Biochemist: The target is a bacterial DUF4276 family protein, and the site mixes aromatic side chains with charges of both signs. How does a 65-residue minibinder cover the greasy parts while satisfying the polar groups between them?

The target sequence: MKQLRYTLLSDGSSDNAALLPILTWLLRENGVTTAIEALWAELRHLPTPPRSLPQRIRTGLHYYPCDLLFVHRDAEKQPYSTRKAEVERAIESVARGSVIPPAVCVIPVRMQEAWLLIDEEAIRSAAGNPNGKQPLSLPPISRLEDLPDPKRELHELMCEASGLSGRRRKRSQVRSLTRRVAGFIMDFAPLRRLSAFNALETDLSETVLKHGWGDNRL

The starting binder: DLYDEFDELRKALAKALRQLAKDSGLSEEEYARALRRLSRAMQRLYQEYQFEEPRRRRRRRRRRR

In silico complex, binder last:
């Protein structure tokens, strides 16, 4: 294999592109040494955007053919296992009717922003204040999957990290900067303590091994 | 915001590509291939500036320490 191409299919939120650095890092950690081309399935601007998850899978693979498909859904208020089963059923439904690439579920507990709450310096850098001295109150990693609203937590930390105060803090476009956090994180290994991330790595590792993508010296 | 600027440019280019495809009589498959090529180029640029460059910048800062 000269390169590995993967497609990320998400719920249509543009914020989910922040998963790409995480998924690429995880592939590297699991033995993929070839070039990796990462794309997300941008379906919103198609003439007839698909609505159901099976149709989104079919359409996403049509426009963004790949060697590996990641199907992402935040668990939100649902148990992880319930959301994963929903995604698995959709994948199986499509697979019954056509040949599809290997597919791996990406199911953060609550929401994917929890996976960005691991690097104080990355948060400061994304907020435009890399040399800031104010301590940030990051939640302990053991509590990340218990957070009721990880997106709000990240937003508040970004505001704090920016060094702005009062009315300027509220006028800040900090929300738009949260997408940058994943780019500043160099090591996602702390996420291995999260059950949903560990499950993702287990599934991905099995897929890489099954398809011979690791240690590709051929 | 970099994402908002990228998204507006992508929308404009996708709309122009759709119109070009109609004017040129492209099939659905030809349009899909063209849209994929445009999307790949746009996404590569986005990933470079949104993720890869920031990571390189932080790596350089850490080496100086």
């Amino acid at each position: 294999m000269k390169q590995l191409r993967y497609t990320l299919l998400s719920d249509g939120s543009s914020d989910n592109a922040a998963l790409l650095p995480i998924l690429t890092w995880l592939l590297r950690e699991n033995g993929v040494t070839t070039a990796i081309e990462a794309l997300w399935a941008e379906l919103r601007h198609l003439p007839t955007p698909p609505r159901s998850l099976p149709q989104r899978i079919r359409t996403g693979l049509h426009y963004y053919p790949c060697d590996l498909l990641f199907v992402h859904r935040d668990a939100e208020k649902q148990p992880y296992s319930t959301r994963k089963a929903e995604v698995e059923r959709a994948i199986e439904s499509v697979a019954r009717g056509s040949v599809i690439p290997p597919a791996v579920c990406v199911i953060p507990v609550r929401m994917q922003e929890a996976w960005l709450l691991i690097d104080e310096e990355a948060i400061r850098s994304a907020a435009g204040n890399p040399n800031g001295k104010q301590p940030l109150s990051l939640p302990p990693i053991s509590r990340l999957e218990d957070l009721p609203d990880p997106k709000r937590e990240l937003h508040e930390l970004m505001c704090e990290a920016s060094g702005l105060s009062g009315r300027r803090r509220k006028r800040s476009q900090v929300r738009s900067l949260t997408r940058r956090v994943a780019g500043f994180i160099m090591d996602f290994a702390p996420l291995r303590r999260l059950s949903a991330f560990n499950a993702l790595e287990t599934d991905l590792s099995e897929t890489v091994l099954k398809h011979g993508w690791g240690d590709n010296r051929l | 915001d970099l994402y908002d600027e990228f998204d507006e440019l992508r929308k404009a280019l996708a709309k122009a590509l759709r119109q070009l495809a109609k004017d040129s009589g492209l099939s659905e498959e030809e349009y899909a291939r063209a849209l994929r090529r445009l999307s790949r180029a746009m996404q590569r640029l986005y990933q470079e500036y949104q993720f890869e460059e920031p990571r390189r910048r932080r790596r350089r800062r850490r080496r100086r320490r």

Structural biologist: It lays two helices across the site, the second making most of the contacts. Every structure and outcome here is predicted, and no binding has been measured. Each variant is compared with the baseline, the best design so far.

Biochemist: Take D1Q, at the binder's tip, with Y46R in its second helix.

Structural biologist: That ranks far worse. In the baseline, D1 forms a salt bridge with target R179, and Y46 rests against target W40. Losing the acid or the ring could matter, but the variant has no reliable placement to examine.

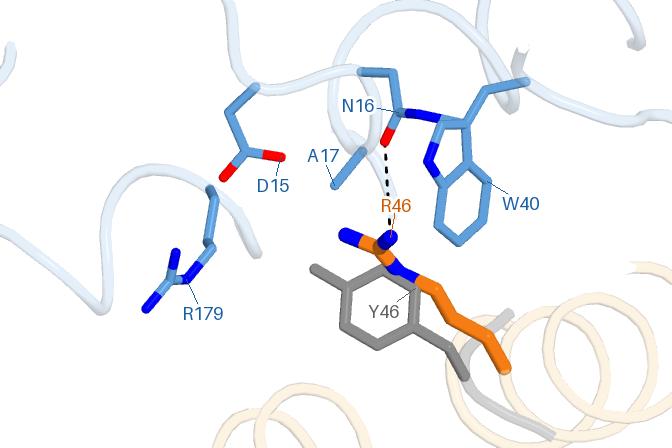
Y46R is shown near target W40 and R179, with the old side chain gray, the new one orange and target residues blue. Each close-up shows one of several predicted models, with close polar atoms joined by dashes; only those that persist from model to model count as bonds in the text.

Biochemist: What about Q43F and Q50D, both in the second helix?

Structural biologist: Far worse again, with no trustworthy docking. The original glutamines hydrogen-bond to the target's backbone, Q43 at W40 and Q50 at R179. Phenylalanine's side chain cannot make such a bond, and aspartate has less reach.

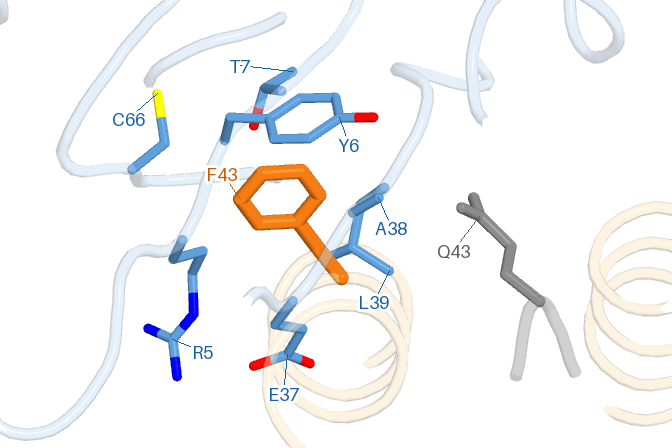
Q43F is shown near target E37, A38 and L39, with the variant laid onto the baseline's pose.

Biochemist: And R10Y, in the first helix, with Q43M?

Structural biologist: The pair ranks worse. Y10 touches target E42 and H45 but gives up arginine's salt bridge to E42. M43 still meets target W40, without the backbone hydrogen bond. Packing apparently fails to make up for the lost polar contacts.

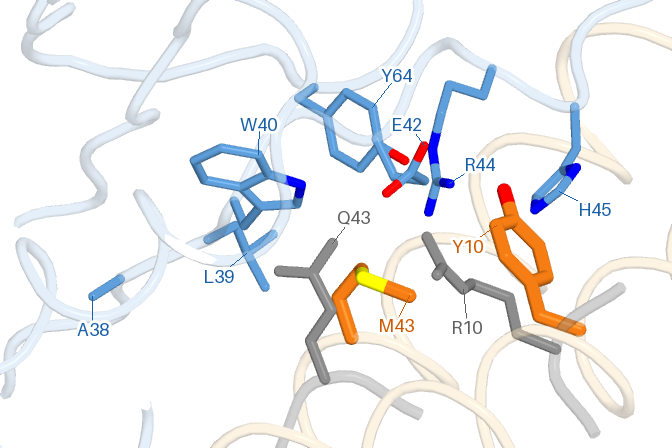
Q43M and R10Y are shown with target W40, E42 and H45.

Biochemist: Farther along the second helix, P54I with R55M?

Structural biologist: This ranks far worse. I54 keeps proline's contact with target F184 and adds G183. R55 hydrogen-bonds to the target's backbone at A182, G183 and I185, whereas M55 finds no lasting partner, which makes it the likelier cause.

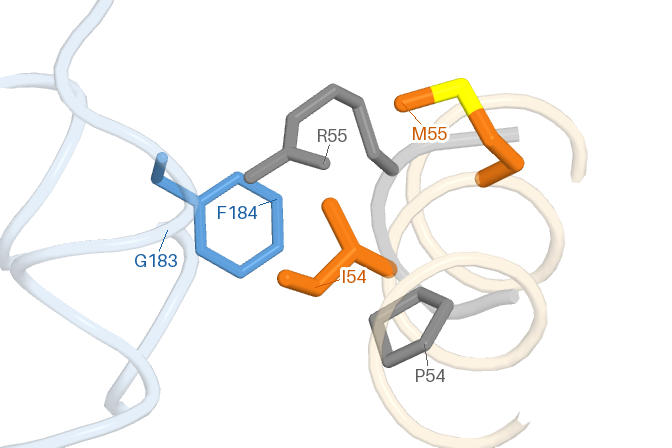
R55M and P54I are shown beside target G183 and F184, with the old binder laid onto the new pose.

Biochemist: How does D1Y with R58K fare?

Structural biologist: It ranks far worse, and its position is uncertain. Tyrosine removes the charge facing target R179. R58 pairs with target D119 and E121 and bonds to the backbone of F184; lysine keeps the charge but may not bridge so many partners.

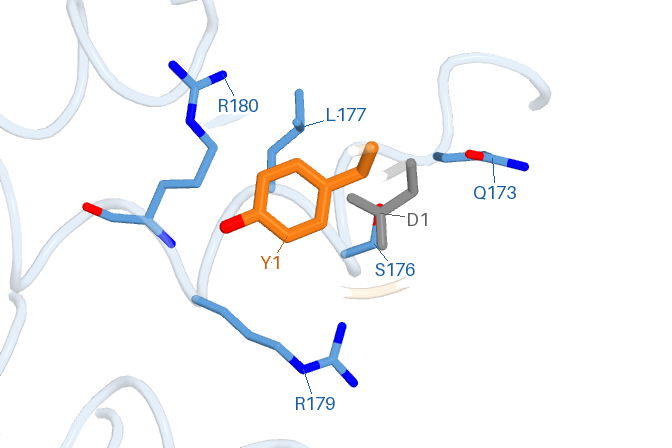
D1Y is shown among target S176, R179 and R180.

Biochemist: Suppose the second helix takes E28R and F51M.

Structural biologist: Then it ranks worse. E28 only grazes target Y63, and R28 holds no contact. The F51 ring lies against target A17, A18, P21, A182 and G183, while methionine retains just P21. That suggests lost packing, though the charge reversal could contribute.

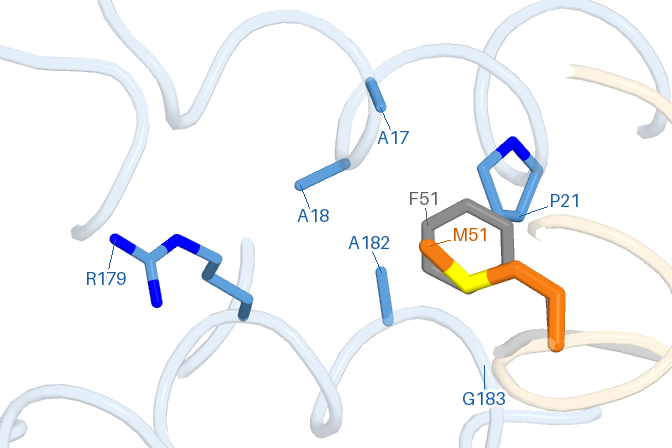
F51M is shown with target A17, A18, P21, A182 and G183.

Biochemist: What happens with Q50M and F51E?

Structural biologist: The ranking stays about the same. M50 loses the bond to target R179's backbone, and E51 merely brushes target G183. New salt bridges, from binder D4 to target R179 and binder E53 to target R180, may compensate. So the F51 ring is dispensable here, and lost packing cannot fully explain the F51M variant.

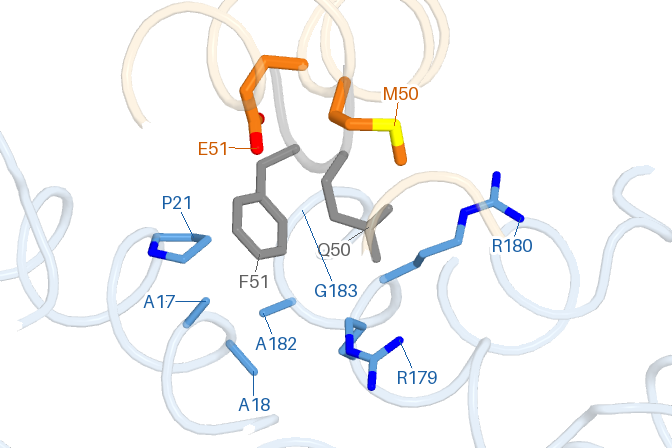
F51E and Q50M are shown near target R179, R180 and G183.

Biochemist: And L35F, in the second helix, together with P54I?

Structural biologist: This one ranks better and becomes the baseline. Where leucine touches only target Y63, F35 reaches L46, Y63 and Y64, a patch suited to an aromatic ring. I54 covers target G183 and F184 and, unlike proline, can donate a helical hydrogen bond. Either substitution could be helping, and I54's presence here casts more suspicion on R55M.

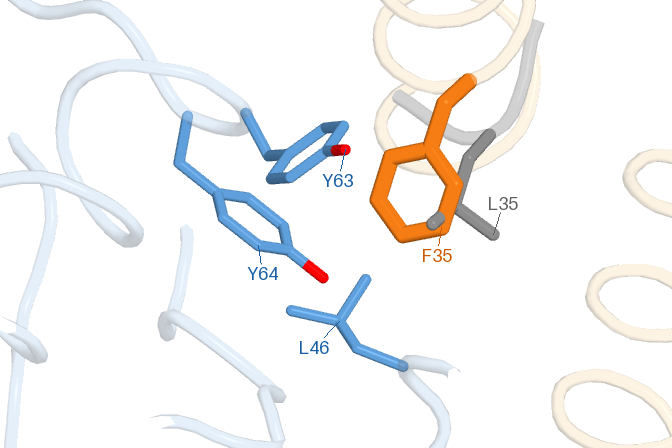
L35F is shown against target L46, Y63 and Y64.

Biochemist: With F35 and I54 in place, what do R10K and Q47E do?

Structural biologist: They rank far worse, leaving no dependable pose. R10 lies against target E42, and Q47 hydrogen-bonds to the backbone of target A38. Glutamate cannot donate that kind of bond and brings negative charge near target E37, a plausible cost, though lysine may share the blame.

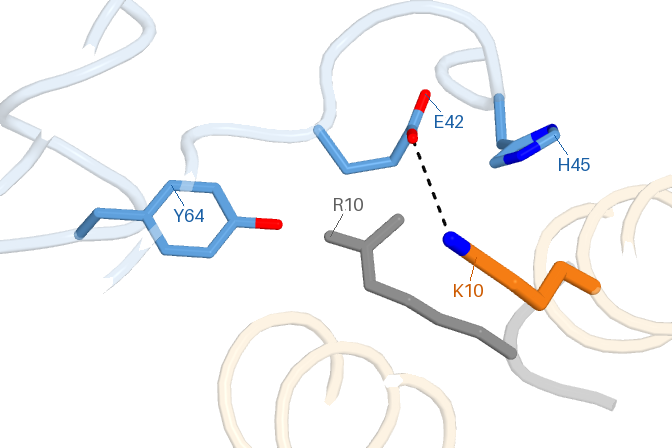
R10K is shown near target E42, H45 and Y64.

Biochemist: How about E28M with Y46Q?

Structural biologist: The design ranks worse. E28 hydrogen-bonds to target Y63 in this baseline, and methionine scarcely touches it. Q46 still meets target W40, but without an aromatic face, and binder Y3 loses its contact with that tryptophan. Poorer coverage of W40 may be part of the cost.

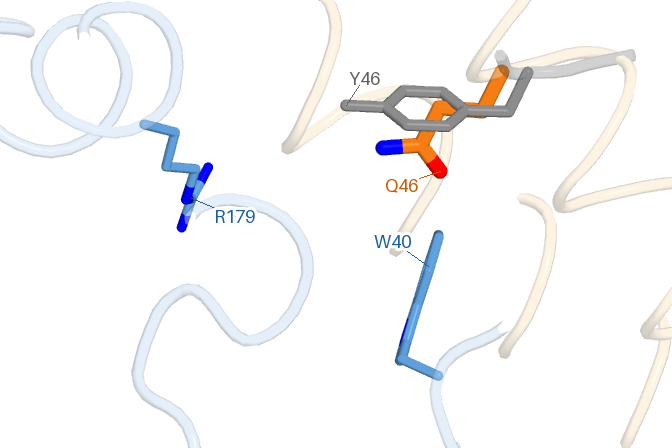
Y46Q is shown with target W40 and R179.

Biochemist: Consider the neighbours F35P and R36E.

Structural biologist: Together they rank far worse, with no credible placement. Proline removes the ring from the target's L46, Y63 and Y64 patch and probably disrupts the helix. Glutamate replaces an arginine that bonds to target H62's backbone and lies along Y63 and P65.

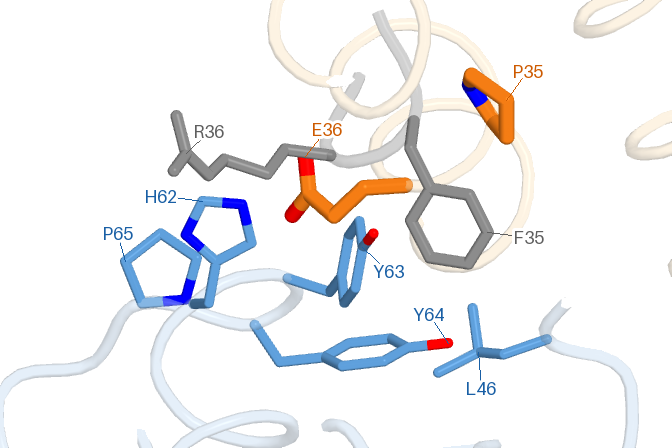
R36E and F35P are shown beside target L46, H62, Y63, Y64 and P65.

Biochemist: In the same helix, E29Y with R40D?

Structural biologist: That also ranks far worse, and the docking is unresolved. E29 hardly meets target H62, but R40 pairs with target E37 and leans on L39. Although R40 sits near the target's positive R5, an aspartate would face E37, so repulsion there is a reasonable suspicion.

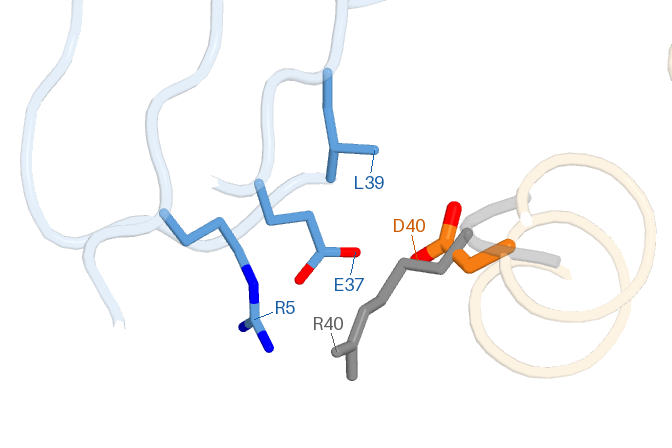
R40D is shown near target R5, E37 and L39, with the variant laid onto the baseline's pose.

Biochemist: What comes of R10L and R58E?

Structural biologist: A variant that ranks worse. L10 keeps contact with target E42 and adds H45. R58 bonds to the target's backbone at G183 and F184 and rests on M186, and E58 keeps none of this. As with R58K, arginine's reach and multiple donors may be missed, though neither substitution appears alone.

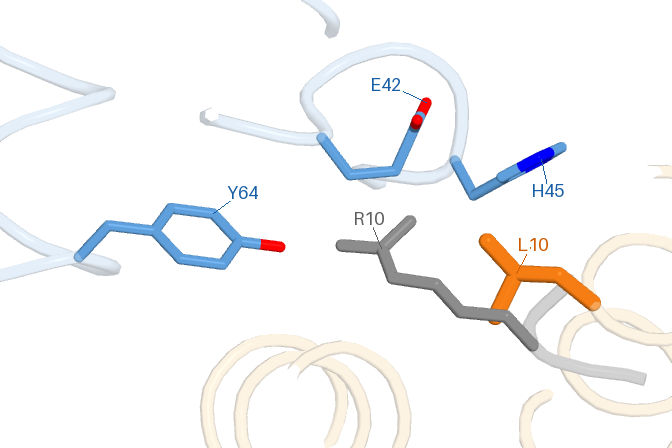
R10L is shown with target E42, H45 and Y64.

Biochemist: And D7N in the first helix, with R36Q in the second?

Structural biologist: They rank far worse, and the binder shifts. D7 forms a salt bridge with target R44 and a hydrogen bond with H45; neutral N7 holds neither. Q36 trades the bond to target H62's backbone for bonds to Y64 and the backbone of E42. The original contacts may help hold the helices in register.

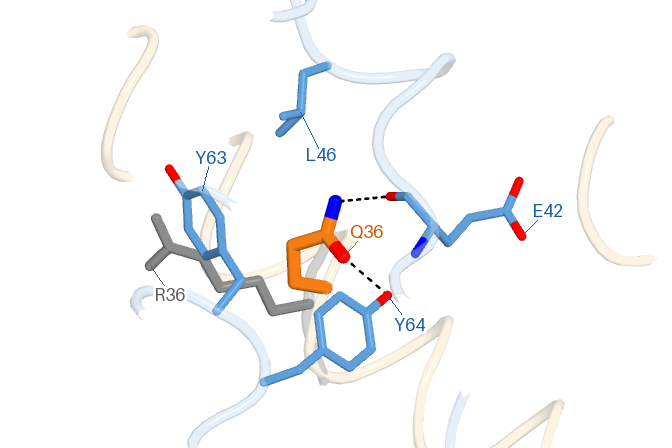
R36Q is shown with target E42, Y63 and Y64, with the old binder laid onto the new pose.

Biochemist: Take R18N in the first helix and E53Y in the second.

Structural biologist: The pair ranks better and is carried forward as the baseline. N18 touches target P47, just as arginine does. E53 has no persistent contact, whereas Y53 hydrogen-bonds to target R180 and lies against both R180 and F184. A ring with a polar tip suits that mixed surface, so the contacts point to tyrosine, without isolating it.

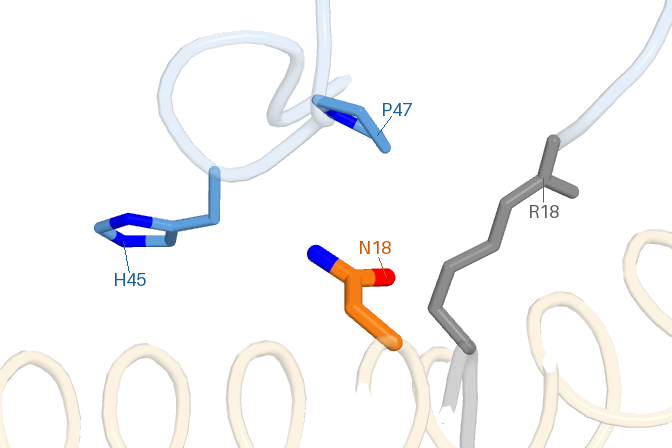
R18N is shown near target H45 and P47.

Biochemist: On that baseline, R10N with Q43F?

Structural biologist: It ranks far worse. R10 now rests on target W40, while the shorter N10 only skims E42 and H45. F43 touches target L20 and W40 but loses the backbone bond, and binder Q47 loses its bond to target A38. Added hydrophobic bulk seems a poor exchange for those bonds.

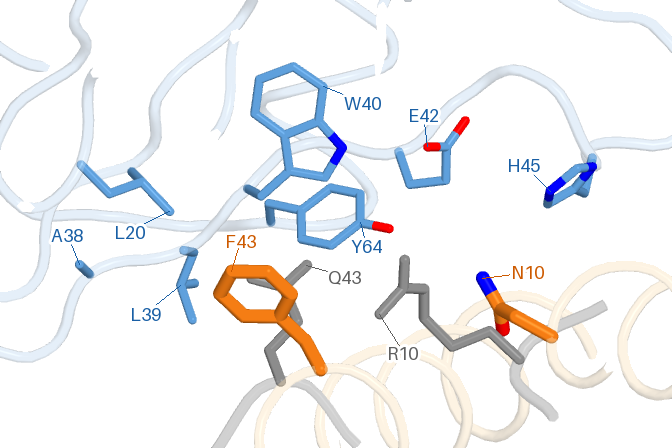
Q43F and R10N are shown with target L20, W40, E42 and H45.

Biochemist: What about Y3W in the first helix and R62F near the binder's tail?

Structural biologist: The ranking is essentially unchanged, so the baseline stays. W3 keeps tyrosine's contacts with target W40 and R179 and adds S14 and A17, to no evident benefit. Neither side chain at binder position 62 settles against the target.

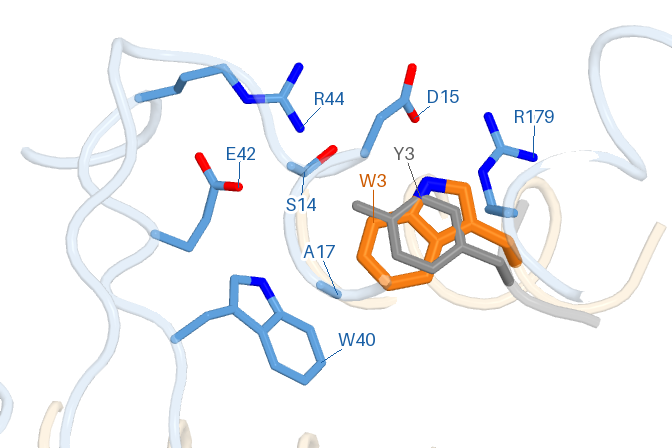
Y3W is shown with target S14, A17, W40 and R179.

Biochemist: And Y3W paired with Q43V?

Structural biologist: That ranks far worse, with no convincing pose. Since W3 is tolerated alongside F62, valine is the likely cause. It is less comfortable in a helix and, like methionine and phenylalanine, cannot replace glutamine's hydrogen bond to the backbone of target W40.

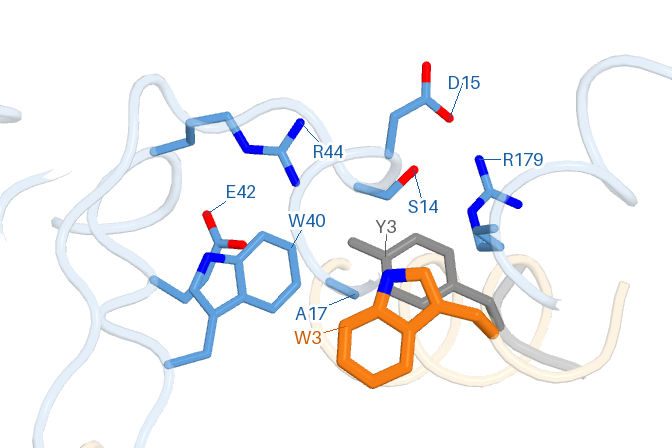
Y3W is shown near target A17, W40 and R179.

Biochemist: Which design comes out on top?

Structural biologist: The one carrying R18N, L35F, E53Y and P54I. It ranks far better than the start, and its interface is predicted with confidence.

Its sequence: DLYDEFDELRKALAKALNQLAKDSGLSEEEYARAFRRLSRAMQRLYQEYQFEYIRRRRRRRRRRR

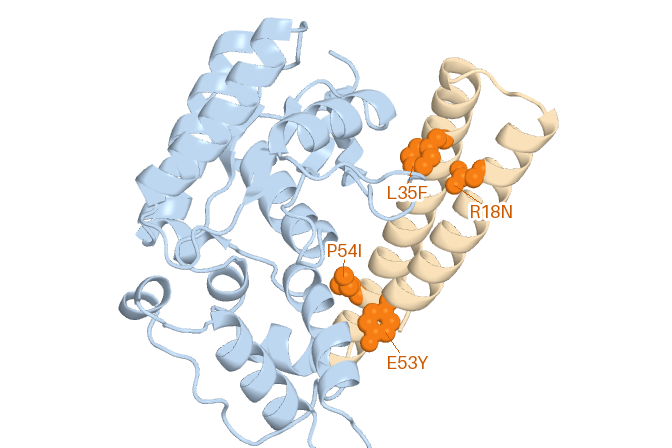
The final complex is shown with the target pale blue, the binder pale orange and the side chains that differ from the start as orange spheres.

Biochemist: So what does this target want from a binder?

Structural biologist: The predictions favor hydrophobic cover on separate patches: an aromatic at binder position 35 against target L46, Y63 and Y64, rings at 3 and 46 against W40, and Y53 with I54 over F184.

In between, they favor glutamines at binder positions 43 and 47, bonding to the target's backbone at W40 and A38. Acids at 1 and 7 meet target R179 and R44. Arginines are preferred at 10, 36, 40 and 58, reaching target W40, H62, E37 and G183 respectively. Binder positions 51 and 62 look more tolerant.

They disfavor hydrophobic replacements for binder Q43, acids at 36, 40, 47 or 58, and proline at 35. Because the substitutions come in pairs, each single-position preference remains an inference.